# Shaping a minibinder against a DinB-like protein

The binder covers a surface of helices and loops on a DinB-like domain-containing protein from Planctomycetales. Arginines and lysines make much of this surface positive, while leucine, proline and tryptophan offer a nonpolar patch.

Target sequence: MQDELKLPLQQIRTAREYTLSLLEDLQPEEWYQMPSPPISHIAWQVGHIAMAQFRLCLERLRNLQPGDWDLISKNFLRTFAKGTVPAEDLSDYPKPDEIEAVLHRVYDAVLKEIPNYEEHDLEVPFRNPHPIFKTKKEALFFSAQHEMLHAGQIGILRRLLGKSPVR

Starting binder, 79 residues: MSFLSEYEEDLLYEFASALNYAGGDIDKLKELDDKDELKSFAKMVIKLKKDDPGFDFEKYGIDDDDIAFVKRIFAKLSQ

Here is the predicted structure of the unmutated complex.
Amino acid sequence: MQDELKLPLQQIRTAREYTLSLLEDLQPEEWYQMPSPPISHIAWQVGHIAMAQFRLCLERLRNLQPGDWDLISKNFLRTFAKGTVPAEDLSDYPKPDEIEAVLHRVYDAVLKEIPNYEEHDLEVPFRNPHPIFKTKKEALFFSAQHEMLHAGQIGILRRLLGKSPVR
Amino acid sequence: MSFLSEYEEDLLYEFASALNYAGGDIDKLKELDDKDELKSFAKMVIKLKKDDPGFDFEKYGIDDDDIAFVKRIFAKLSQ
């Protein structure tokens, strides 16, 4: 594995471990509860984390590939896209076990592909820089930061549902 | 001045990735996207180019060759 990938990969693992710790004591029905005021729910947060990790760690690393649709569907990507409003109608969402399956499949692909990424372009600026990240290496770091941001929102939702804080 | 929703901006990034994979080859692009999505994307790009000639497509990784390709895709899908 390239040395420049070691730290961002460890931060991706740390963020995921925290996310999973927040989900351990949740019942399936709690994933869709929107505490007052009804701004968000656990299902949207977890689906959004999975969508963003796919885009930041896989798509930004090596572009879309036909096999990617076995990891995460286009419908899932659109359902949990940045800027979507968490839906009150639960028929719009996959069940928690389906969301978790996507979360794990994308993560497993990240843990396989990043250590085996051999191109020496990690610090080459994108043709299409994002406002926050300008290179593949920065996108990987941002994936961990983004997951922690949404894990924090999950933490607030847990508290509003009456759960004990994890941190 | 063109104002994109966050969804529309994400769509530009998604298709920029698809266009890079395809490299101007429609058959490779069809491996990633269906006809209706390709037409919808193509329509959005053409509308942006017309309504805001200074729109920075390169911000999203979409260069002039990509735009020419997108126009050919739209013409073909509109037959």

All structures and outcomes here are computed predictions, untested by experiment. Each variant alters the binder and is compared with the working design, the best so far.

## The first two helices and the loops

Problem: S17 hydrogen-bonds to target N63 and L64, L32 packs on target L64, Q65 and P66, and the backbones of Y60 and G61 bond to target N128 and R127. What does S17H/L32E/Y60H/G61D do?

Solution: It scores far below the starting design, with no reliable binding arrangement. Putting charge against the nonpolar patch may contribute, but the four changes cannot be separated.

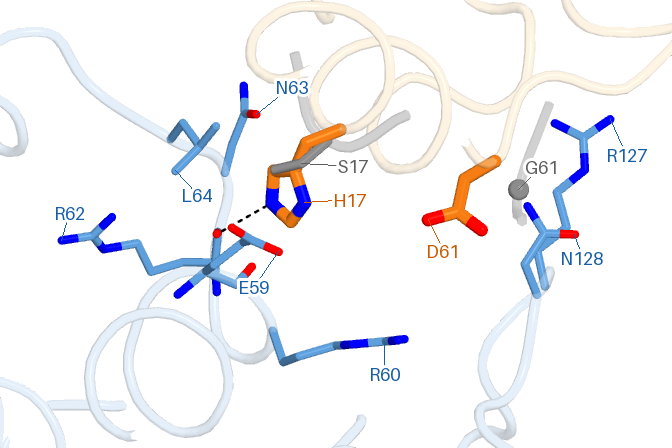
S17H and G61D near target E59, N63, L64 and R127, with old side chains gray, new ones orange and target residues blue. Only one of the repeated predictions is pictured each time, with dashes for its possible hydrogen bonds; the description keeps to bonds found in a majority of the models.

Problem: E6 packs on target K82, Y7 grazes target R78 and K82, N20 grazes target N63 and R127, and I62 has no steady partner. How does E6Y/Y7M/N20H/I62Y fare?

Solution: It is predicted to diminish binding sharply, leaving the binder's placement uncertain. Removing an acid beside a target lysine is one possible cause.

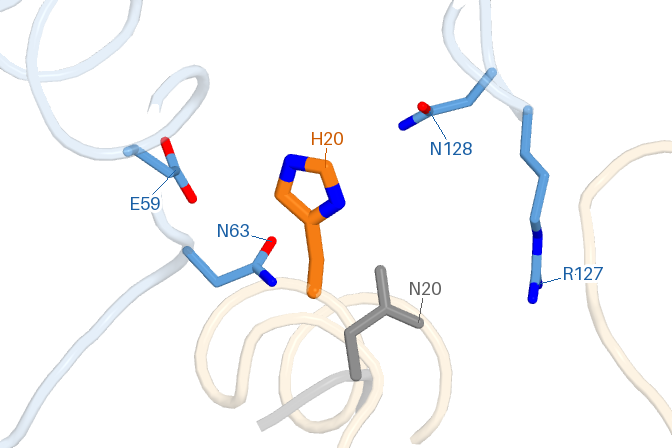
N20H overlaid on the earlier pose, near target N63 and R127.

Problem: E14 forms salt bridges with target R55 and R78, and L32 sits on the nonpolar patch. What follows from E14Q/L32F?

Solution: The variant badly underperforms in silico and finds no convincing pose. Glutamine lacks the charge for salt bridges, and phenylalanine may fit poorly; either could be responsible.

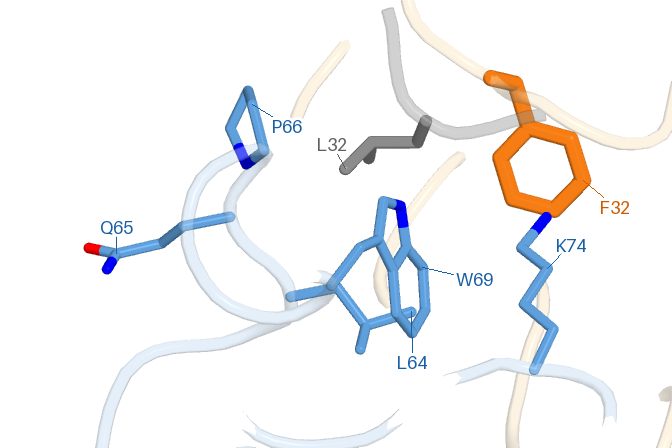
L32F overlaid on the earlier pose, near target L64, P66 and W69.

Problem: Loop residue D63 forms a salt bridge with target R127. What about D63W alone?

Solution: It is expected to hurt, and the pose becomes uncertain. The bridge cannot form, but the bulky ring may also be hard for this loop to accommodate.

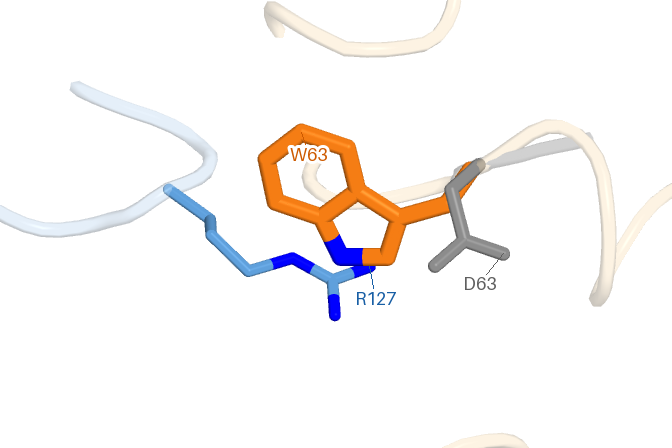
D63W overlaid on the earlier pose, beside target R127.

## Around target R55, K82 and N128

Problem: D10 lightly touches target A81 and K82, while K30 has no steady contact. What does D10E/K30L bring?

Solution: It is predicted to boost binding greatly and becomes the working design. E10 now also brushes target M51 and R55, while L30 remains uninvolved. Elsewhere, E6 bridges to target K82, L11 packs on target R78, and E14 nears the like-charged target E59. S17 loses its hydrogen bond to target N63, and E37 its bridge to target R78. Glutamate's longer reach or leucine's helix preference might improve the seating, though neither change is isolated.

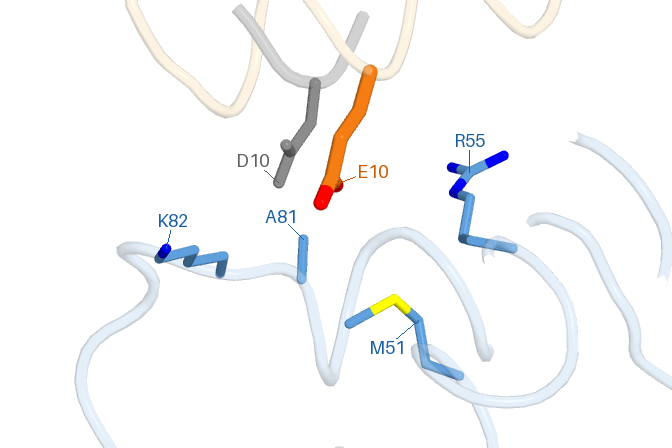
D10E near target M51, R55, A81 and K82.

Problem: L32 lies against target L64, Q65 and P66, and K59 against target N128. How does L32A/K59N compare?

Solution: By the model, it is much less likely to bind, and no dependable pose emerges. Alanine may leave the patch underfilled, though K59N could contribute.

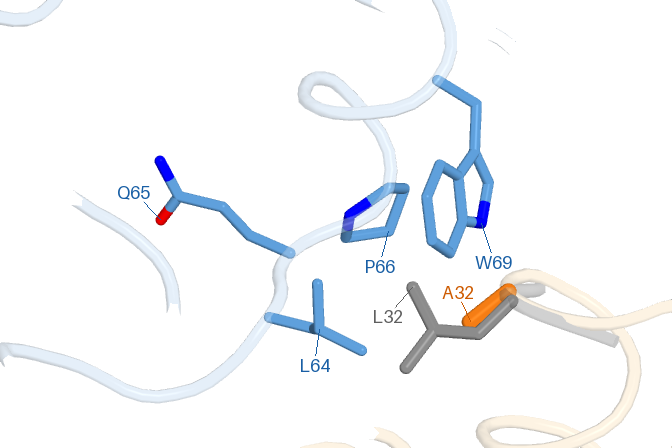
L32A overlaid on the earlier pose, near target L64, P66 and W69.

Problem: Y7 now packs on target R78 and A81, while K59 rests on target N128. What happens with Y7Q/K59A?

Solution: It scores far below the working design and cannot be placed confidently. Losing the tyrosine's broad packing face is a plausible but unproven reason.

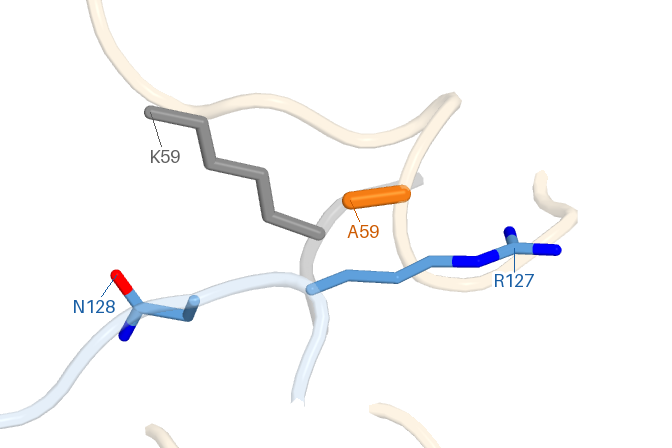
K59A overlaid on the earlier pose, near target R127 and N128.

Problem: E9 has no steady partner, whereas E14 pairs with target R55 and R78 near the acidic target E59. What is the effect of E9M/E14L?

Solution: It is expected to hurt severely, with no trustworthy pose. Any relief from charge repulsion probably fails to repay two lost salt bridges.

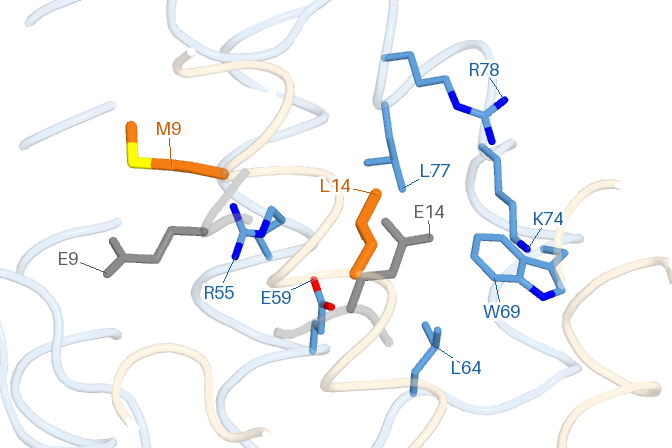
E14L and E9M, with target R55, E59 and R78.

## The loops and the nonpolar patch

Problem: In the working design, D63 no longer holds a steady target contact. What does D63S do?

Solution: It outperforms the working design in silico and replaces it. S63 has no steady contact either, so the interface does not explain the gain. Set beside D63W, it suggests that small size suits this position and charge is dispensable.

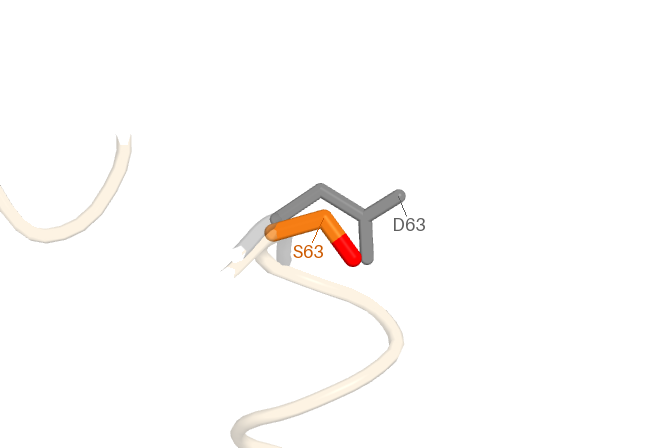
D63S, with no target residue close enough to draw.

Problem: E6 packs on target K82, and Y21 on target P66. How does E6N/Y21M fare?

Solution: Predicted binding is greatly diminished, and the binder's position is unresolved. Aromatic rings stack well on proline, so methionine may be a poor substitute, but the lost acid could matter too.

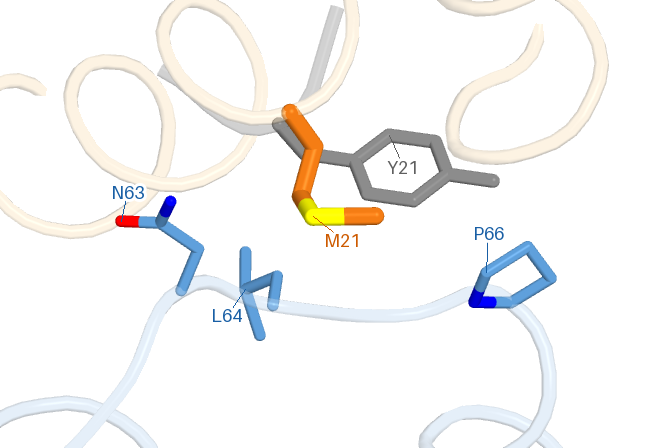
Y21M overlaid on the earlier pose, near target L64 and P66.

Problem: S17 bonds to the backbone of target L64, which A18 grazes; Y21 packs on target P66, and Y60 bonds to target N128. What about S17Q/A18Y/Y21N/Y60S?

Solution: This variant scores far lower, without a credible pose. Crowding near target L64 and the loss of two contacting rings are both possible causes.

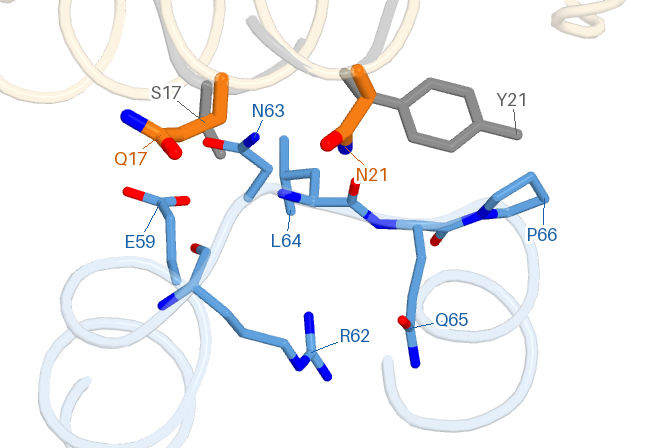
S17Q and Y21N overlaid on the earlier pose, near target N63, L64 and P66.

Problem: S2 has no steady partner, Y13 contacts target R60 and N128, D33 bridges to target K74, and K59 packs on target N128. What comes of S2V/Y13Q/D33Y/K59A?

Solution: The model finds it more likely to bind, making it the working design. V2 has no steady contact, and Q13 only skims target E59, R60 and N128. Y33 packs on target W69 and K74, A59 keeps the packing on target N128 and adds a backbone-to-backbone hydrogen bond, and E14 gains packing on target R55. These additions may outweigh the losses. K59A's presence here also points to Y7Q as the likelier culprit in their earlier pairing.

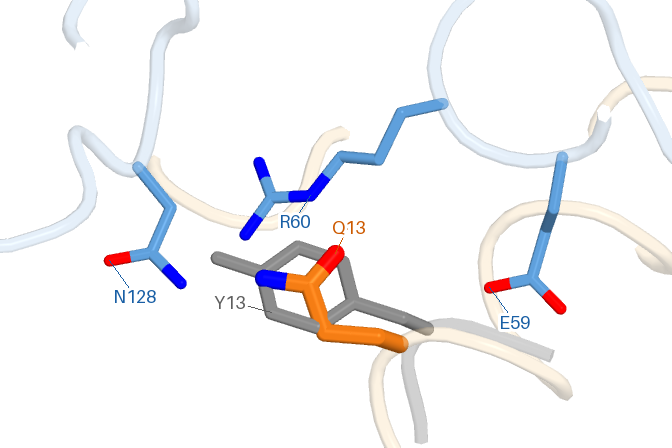
Y13Q near target E59, R60 and N128.

## The outer helices and the interface core

Problem: I73, in the fourth helix, makes no steady target contact. Does I73V matter?

Solution: It scores about level, and the working design stays. V73 likewise lacks a partner, so trimming one carbon seems to go unnoticed.

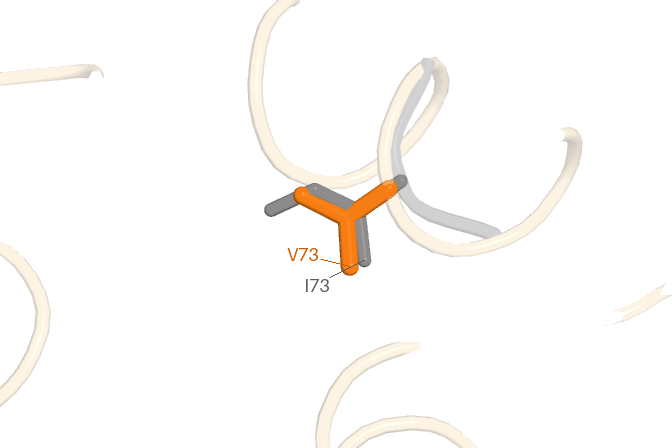
I73V, with no target residue within drawing range.

Problem: E10 now packs on target K82 and bonds to its backbone, E14 bridges target R55 and R78, F41 grazes target R78, and Y60 packs on target N128. What does E10S/E14Y/F41M/Y60E do?

Solution: It underperforms heavily in silico. S10 and M41 hold no steady contacts, E60 only brushes target N128, and Y14 packs on target E59, L64 and L77. Q13 and S17 gain contacts, but L11 loses target R78, Y33 loses target W69, and A59 loses its backbone bond. The new packing apparently cannot replace the salt bridges and other lost contacts.

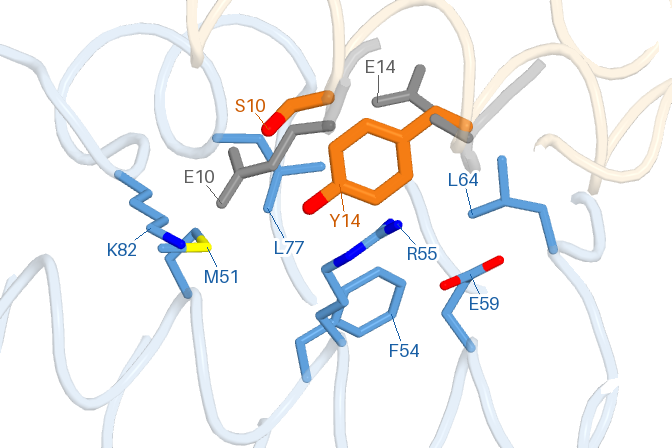
E14Y and E10S near target R55, E59, L64, L77 and K82.

Problem: S17 bonds to target L64, L32 covers the patch including target W69, Y33 packs on target W69 and K74, and Y60 on target N128. How does S17G/L32E/Y33I/Y60H compare?

Solution: It is expected to hurt considerably, and no clear pose remains. Charge on the patch is again suspect, and glycine may loosen the first helix.

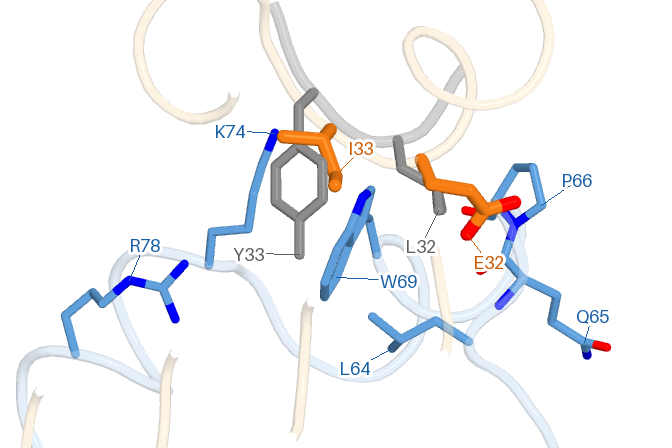
L32E and Y33I overlaid on the earlier pose, near target L64, P66, W69 and K74.

Problem: D51, in the third helix, has no steady partner on the target. What does D51E do?

Solution: Predicted binding is essentially unchanged, so D51 stays. E51 keeps the charge and also makes no steady contact.

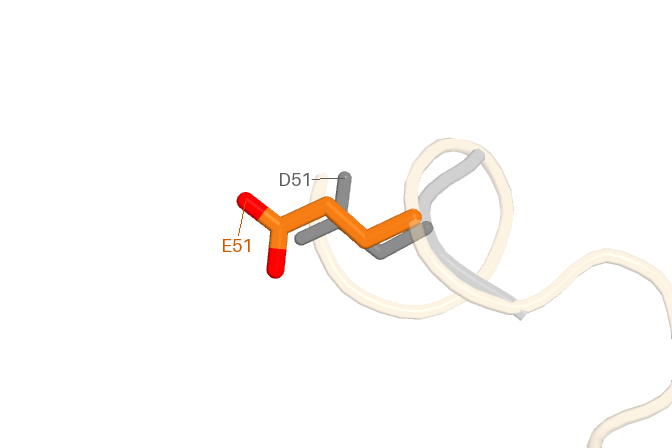
D51E, with no target residue near enough to show.

Problem: Y33 rests on target W69 and K74. What happens when Y33D restores the starting residue?

Solution: It scores below the working design and is not kept. D33 regains its bridge to target K74 and E6 bridges to target K82, but E10 loses its hold on that lysine. This single change suggests that a ring against tryptophan and lysine's hydrocarbon stem serves better here than a charge pair.

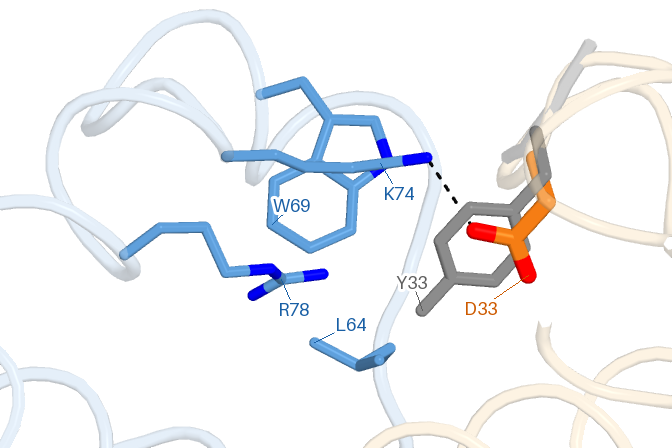
Y33D near target W69, K74 and R78.

## What the target wants

The best design carries S2V/D10E/Y13Q/K30L/D33Y/K59A/D63S and scores far above the start, with a confidently predicted interface.

Final sequence: MVFLSEYEEELLQEFASALNYAGGDIDKLLELYDKDELKSFAKMVIKLKKDDPGFDFEAYGISDDDIAFVKRIFAKLSQ

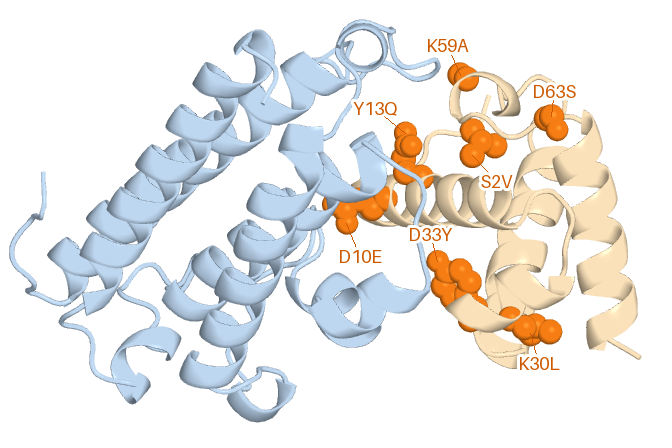
The final complex, with the target pale blue, the binder pale orange and changed side chains as orange spheres.

The predictions favor acids facing the target's positive residues: binder E14 at R55 and R78, E6 and E10 at K82, and E37 at K74. Binder Y7 and L11 add packing on target R78.

Around target L64, P66 and W69, they favor leucine at binder position 32, aromatic rings at 21 and 33, and a small hydrogen-bonding serine at 17. Binder A59 and Y60 hold target N128, and serine is preferred at nearby position 63.

They disfavor tryptophan at binder position 63 and aspartate at 33. Every variant replacing E14 or L32 also scores far lower, so both are best kept, although those changes were never tested alone.